# Editing an antibody Fv against an Oceanobacillus Ltp-like domain

The target is the putative host cell surface-exposed lipoprotein Ltp-like HTH region domain-containing protein from Oceanobacillus, or one domain of it.

Target sequence: MSVSQENAIRQAESYLDFSAFSKSGLIEQLEYEGFSKEDATFAVENIEVDWRAQAVLHAESYLDFSGFSRSGLIDQLLYEGHSEADANYAAEQVGL

Starting Fv, numbered sequentially along each chain: VH: EVQLVESGGALVQPGRSLRLSCAASGFTIKLDNMHWVRQAPGKGLEWVSGILADDGYVGYADSVKGRFTISRDNAKNSLYLQVNSLRAEDTALYYCVKFYQDSGSTSTSSNYETYWGQGTLVTVSS VL: DIVMTQFPLSLPVTPGEPASISCRSSQSLLRPLGGDRLDWYLQKPGQSPQLLIYLASNRSSGVPDRFSGSGSGTDFTLKISRVEAEDVGVYYCMQYFRGRTFGQGTRLEIK

All structures and binding effects described here are computed predictions, and none has been measured.

## 1. Heavy positions 57 and 106

Changing Y to F at heavy position 57 and T to D at heavy position 106 is predicted to be neutral. The ring keeps target Y62 and F68 and trades Q76 for F65, while heavy 106 loses an apparently dispensable hydrogen bond to the target L16 backbone. The starting design remains the parent sequence, which is replaced only when a candidate comes out ahead.

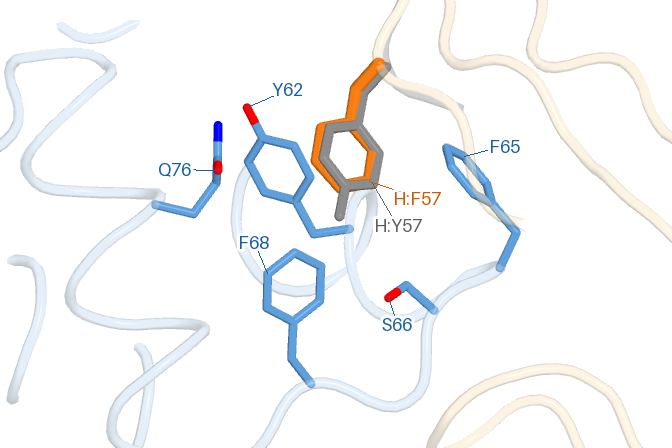
Heavy Y57 (old, gray) to F (new, orange), with target Y62, F65, F68 and Q76 (blue). The close-ups each come from a single predicted structure, whose polar contacts are dashed; some don't hold up in repeat predictions, and the text doesn't count them.

## 2. Heavy positions 59, 104 and 105

Three heavy edits, G to R at position 59, G to M at 104 and S to A at 105, come out far behind in the prediction. The original small residues graze target F65 (heavy 59) and L57 (heavy 104 and 105). Crowding is possible, but no reliable pose emerges to show it.

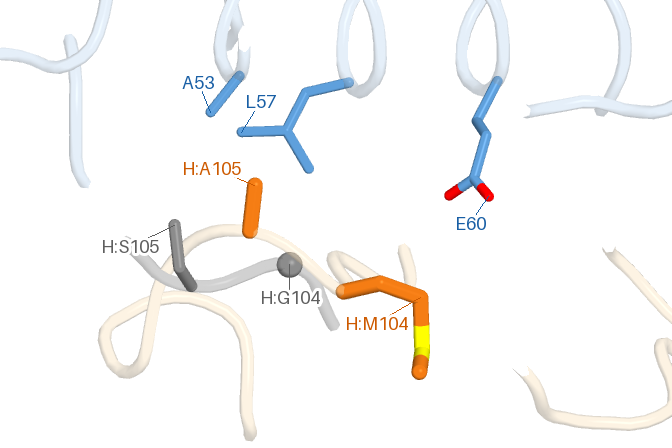
Heavy G104 to M and S105 to A, with target A53, L57 and E60.

## 3. Heavy positions 31 and 101

Pairing L to F at heavy position 31 with Q to R at heavy position 101 is predicted to be beneficial, and both enter the parent sequence. Heavy 31 still rests against target F18. Where glutamine had no stable partner, heavy R101 hydrogen-bonds to target S61 and the F18 backbone. Arginine's reach may explain the gain, though neither edit is isolated.

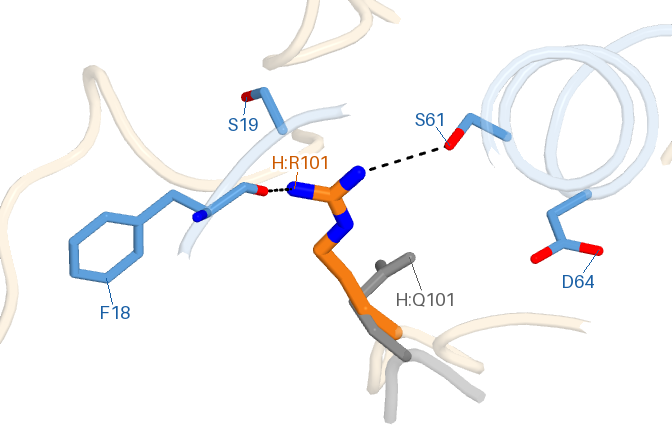
Heavy Q101 to R, with target F18, S19, S61 and D64.

## 4. Heavy positions 50 and 57

With G to H at heavy position 50 and Y to E at heavy position 57, the predicted effect is strongly deleterious. In the parent sequence, the glycine skims target F65 and the tyrosine lies against Y62, F65, F68 and Q76. The new pose is uncertain, but added bulk or a charge may suit this largely aromatic patch poorly.

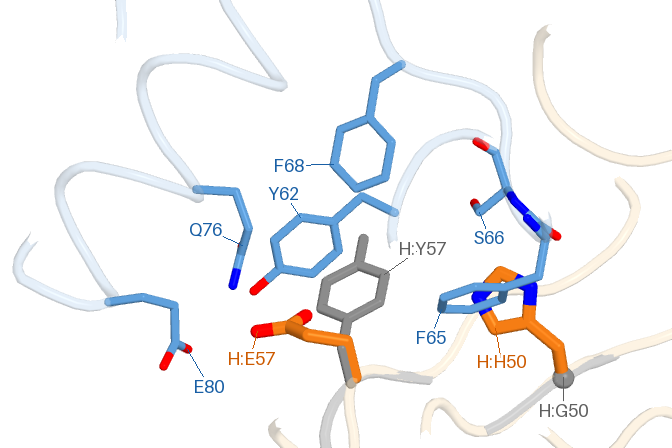
Heavy G50 to H and Y57 to E on the earlier pose, with target Y62, F65 and F68.

## 5. Heavy positions 57 and 106

The prediction is neutral for Y to F at heavy position 57 with T to P at heavy position 106. The ring retains target Y62, F68 and Q76, suggesting that its hydroxyl adds little. Heavy 106 has no lasting contact before or after.

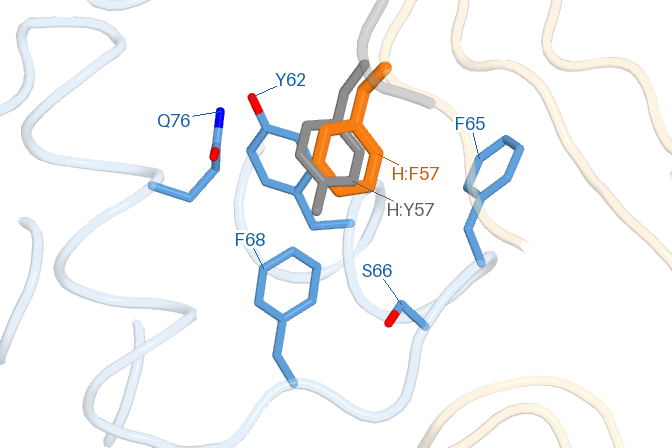
Heavy Y57 to F, with target Y62, F68 and Q76.

## 6. Heavy positions 54 and 59, light position 98

Combining D to N at heavy position 54, G to V at heavy position 59 and R to K at light position 98 is predicted to be deleterious. Heavy N54 engages target S19 and F21 but drops the A20 backbone hydrogen bond, and light K98 drops one to target F68. Heavy V59 gains target F65 and S66, while heavy K30, F31 and W47 lose target E33, F18 and F65, respectively. These scattered losses may outweigh the gains.

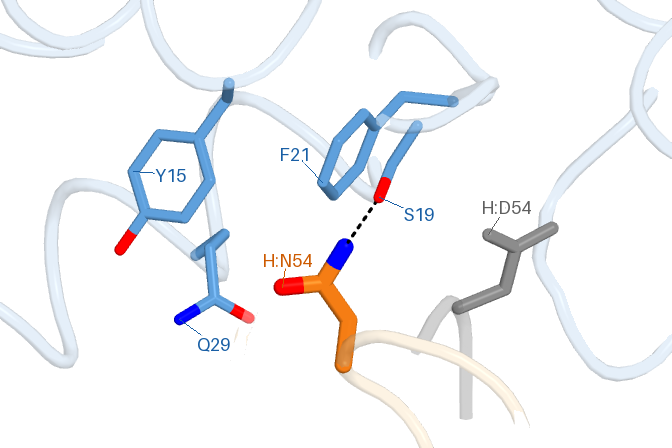
Heavy D54 to N, with the old binder on the new pose, beside target S19 and F21.

## 7. Heavy positions 30, 55 and 57

The heavy edits K to G at position 30, D to E at 55 and Y to F at 57 come out level in the prediction. Heavy 30 loses its salt bridge to target E33, and heavy 55 its hydrogen bonds to H58 and Y62, while the ring keeps its aromatic neighbors. Less repulsion from target E80 and a new hydrogen bond from heavy H35 to target D64 may compensate.

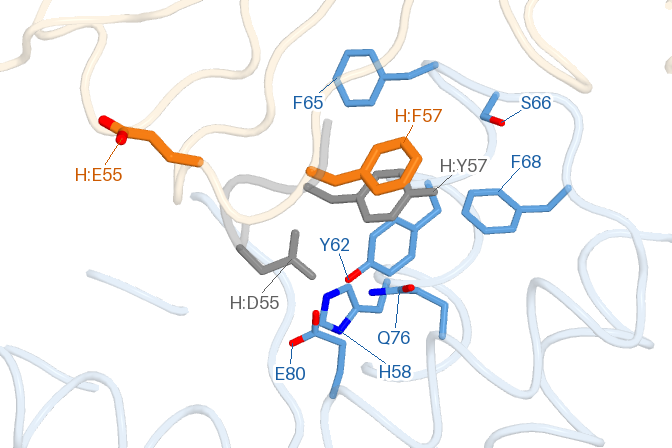
Heavy D55 to E and Y57 to F, with target H58, Y62 and E80.

## 8. Heavy position 54, light positions 32 and 100

This candidate changes D to T at heavy position 54, P to L at light position 32 and R to V at light position 100, and falls far behind in the prediction. Previously, heavy D54 meets target S19 and A20, light P32 meets Q93 and G95, and light R100 hydrogen-bonds to the D64 backbone. Without a dependable pose, the cause stays unresolved.

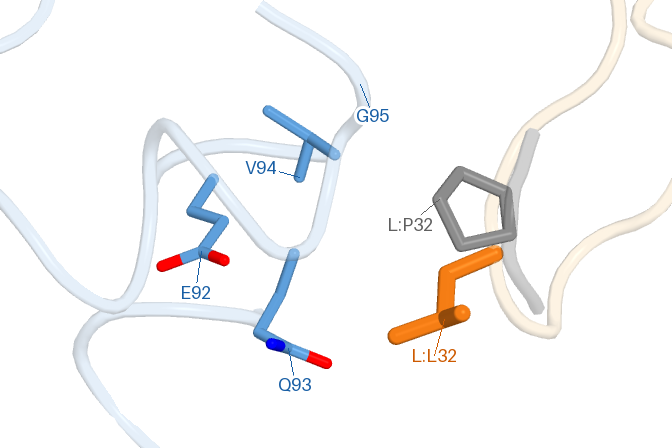
Light P32 to L on the earlier pose, with target Q93, V94 and G95.

## 9. Light positions 33 and 96

Editing L to N at light position 33 and Y to H at light position 96 is predicted to be neutral. Leucine only brushes target Q93, whereas asparagine hydrogen-bonds to E60 and, backbone to backbone, to Q93. Light 96 loses faint contact with target L63 and D64. The added bonds bring no evident net gain.

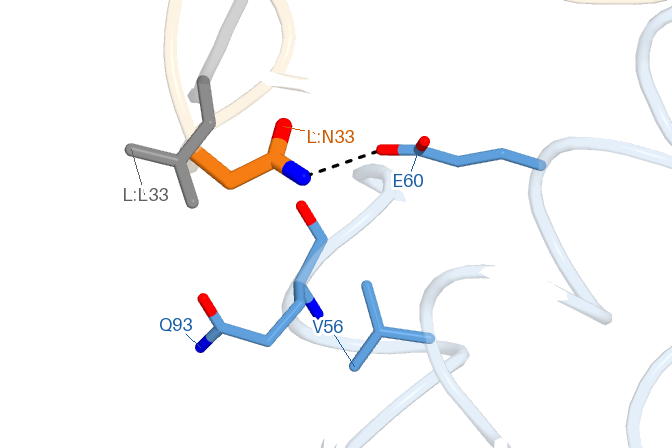
Light L33 to N, with target V56, E60 and Q93.

## 10. Heavy position 55, light position 99

Together, D to E at heavy position 55 and G to L at light position 99 come out behind in the prediction. The aspartate hydrogen-bonds to target H58 and Y62, and the glycine backbone to that of target L63. The new complex is too uncertain to show which edit is costly.

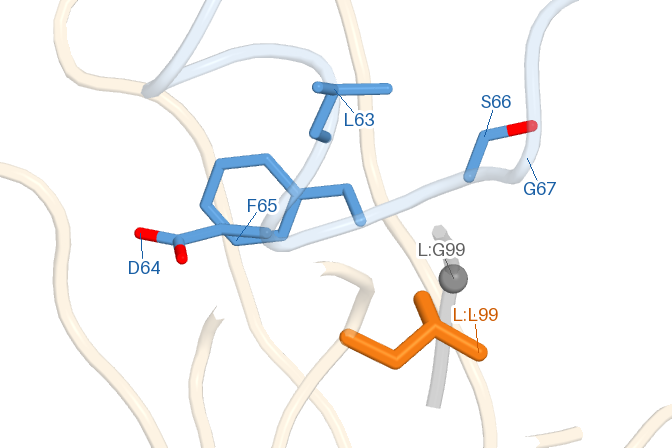
Light G99 to L, with target L63, F65 and S66.

## 11. Heavy positions 50 and 55, light position 31

Changing G to W at heavy position 50, D to W at heavy position 55 and R to I at light position 31 is predicted to be strongly deleterious. Isoleucine cannot keep the salt bridge to target E60, and the tryptophans may crowd target F65 and Y62. No trustworthy pose separates these explanations.

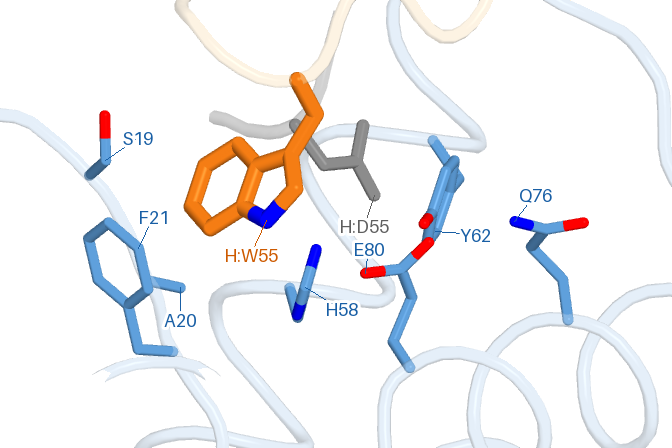
Heavy D55 to W on the earlier pose, with target H58, Y62 and E80.

## 12. Heavy position 104, light position 96

A candidate with G to S at heavy position 104 and Y to L at light position 96 ties with the parent sequence in the prediction. Only glancing contacts with target L57, L63 and D64 disappear, and heavy N33 gains a hydrogen bond to D64. Both edited positions appear peripheral.

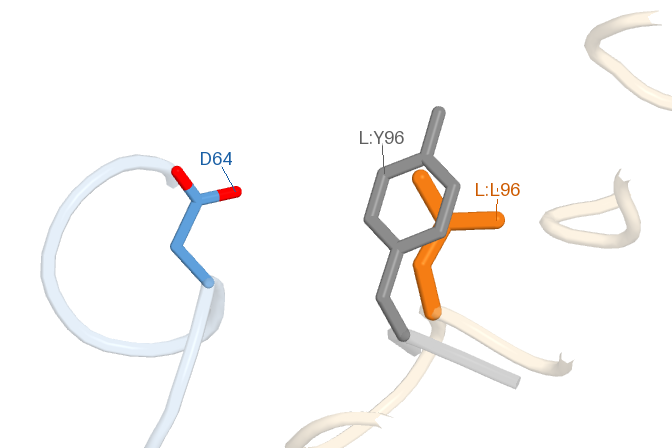
Light Y96 to L, with target D64.

## 13. Heavy positions 54 and 55, light position 99

The edits D to F at heavy position 54, D to Y at heavy position 55 and G to H at light position 99 are predicted to be deleterious. Rings replace residues that hydrogen-bond to target A20, H58, Y62 and L63. The pose is unresolved, so no single ring can be blamed.

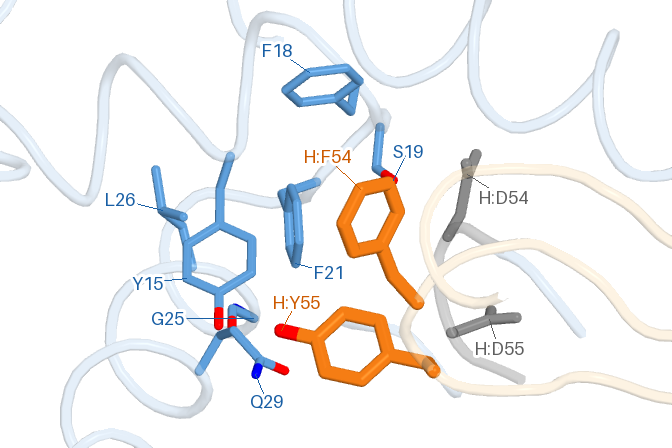
Heavy D54 to F and D55 to Y on the earlier pose, with target Y15, S19 and F21.

## 14. Light positions 33 and 100

With L to M at light position 33 and R to Y at light position 100, the candidate lands far behind in the prediction and has no reliable pose. Light L33 hardly reaches target Q93, whereas light R100 bonds to D64. As in candidate 8, removing a positive charge beside this aspartate is a plausible cause.

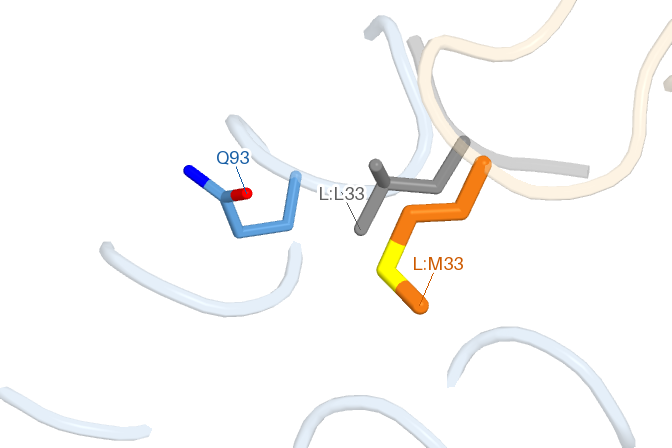
Light L33 to M on the earlier pose, with target Q93.

## 15. Heavy positions 54 and 57, light position 98

Changing D to F at heavy position 54, Y to F at heavy position 57 and R to V at light position 98 comes out ahead in the prediction, and all three are carried forward. Heavy F54 exchanges the target A20 hydrogen bond for packing against Y15, S19, F21 and Q29, a partly aromatic surface that plausibly prefers a ring to a charge. Heavy F57 keeps its aromatic partners, and light V98 gives up the bond to target F68. Individual contributions remain unseparated.

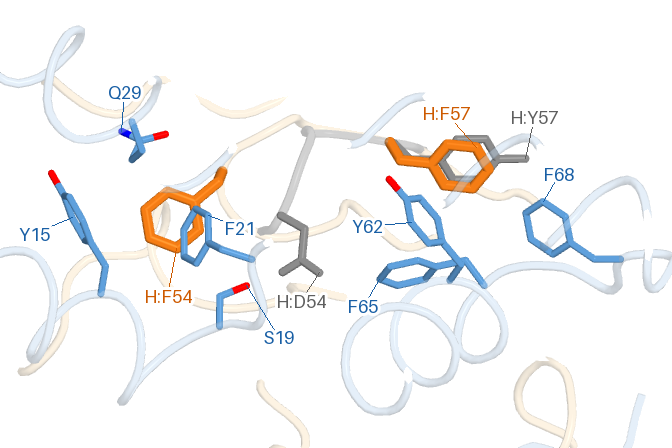
Heavy D54 to F and Y57 to F, with the old binder on the new pose, beside target Y15, F21, Y62 and F68.

## 16. Light positions 31 and 97

Editing R to W at light position 31 and F to I at light position 97 is predicted to be neutral. Tryptophan stays against target E60 but loses the salt bridge and the V94 contacts, while light 97 remains marginal. New contacts from heavy D55, F57 and S103 to target H58, Q76 and E60 may offset this.

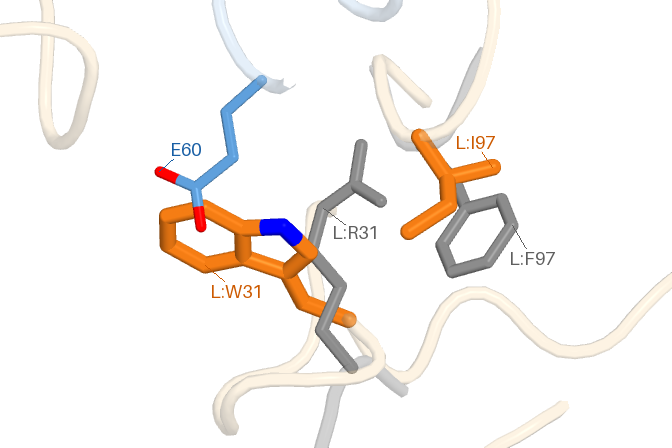
Light R31 to W and F97 to I, with the old binder on the new pose, beside target E60.

## 17. Heavy position 52, light position 99

The combination of L to M at heavy position 52 and G to L at light position 99 is predicted to be strongly beneficial and becomes the parent sequence. Flexible methionine keeps target S61, Y62 and F65, perhaps fitting them better. Light L99 preserves the backbone bond to target L63 and adds packing against F65 and S66. The same leucine appears in candidate 10, which falls behind, so any benefit seems to depend on context.

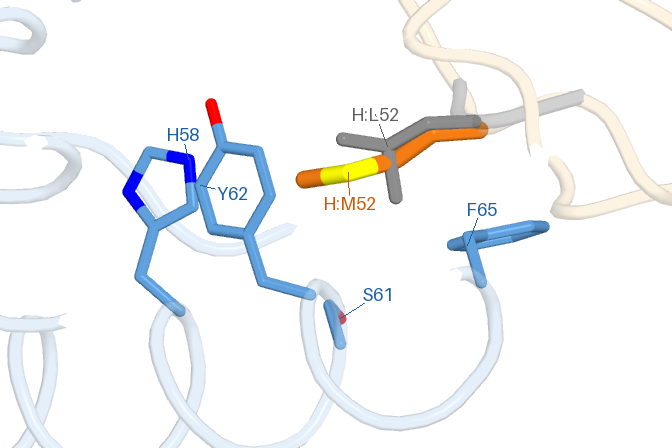
Heavy L52 to M, with target S61, Y62 and F65.

## 18. Heavy positions 52 and 108

Changing M to Y at heavy position 52 and T to N at heavy position 108 comes out far behind in the prediction. Tyrosine keeps methionine's partners and adds target H58 and a hydrogen bond to S19, while heavy 108 loses slight contact with D17. These contacts do not explain the drop, though a rigid ring may strain the fit.

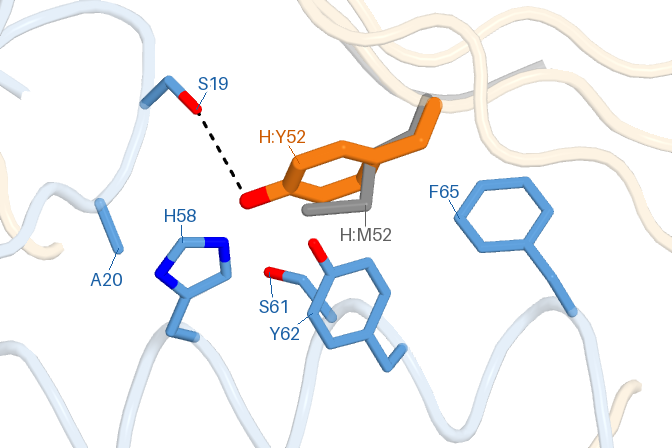
Heavy M52 to Y, with target S19, H58, Y62 and F65.

## The resulting design and the target's preferences

Candidate 17 is the best overall and is predicted to be far ahead of the start. It carries heavy F31, M52, F54, F57 and R101, with light V98 and L99.

Final sequence: VH: EVQLVESGGALVQPGRSLRLSCAASGFTIKFDNMHWVRQAPGKGLEWVSGIMAFDGFVGYADSVKGRFTISRDNAKNSLYLQVNSLRAEDTALYYCVKFYRDSGSTSTSSNYETYWGQGTLVTVSS VL: DIVMTQFPLSLPVTPGEPASISCRSSQSLLRPLGGDRLDWYLQKPGQSPQLLIYLASNRSSGVPDRFSGSGSGTDFTLKISRVEAEDVGVYYCMQYFVLRTFGQGTRLEIK

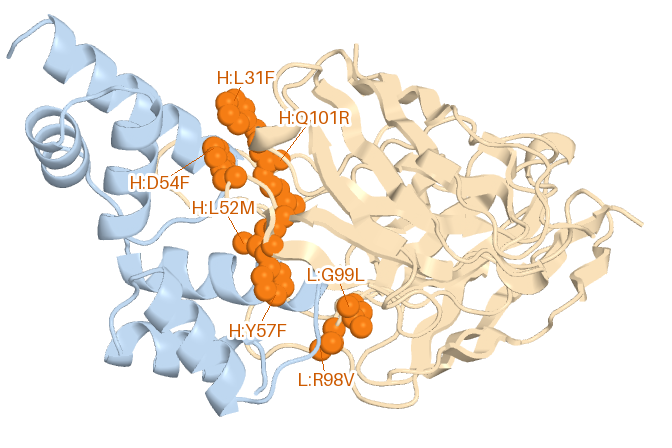
The final complex, with the target pale blue, the binder pale orange and the changed side chains as orange spheres.

The predictions favor hydrophobic cover over two aromatic patches. Around target Y15, F18 and F21, that means rings at heavy 31 and 54, with heavy R101 bonding to the nearby target backbone. Around target Y62, F65 and F68, it means a flexible nonpolar side chain at heavy 52, F or Y at heavy 57 and, in this setting, leucine at light 99.

They also favor positive charges facing target acids: light R100 at D64, and light R31 and R37 at E60, although tryptophan appears tolerated at light 31. The changes to avoid, each seen only alongside other edits, are bulk at heavy 50 or 59, tyrosine at heavy 52, an acid at heavy 57 and loss of light R100.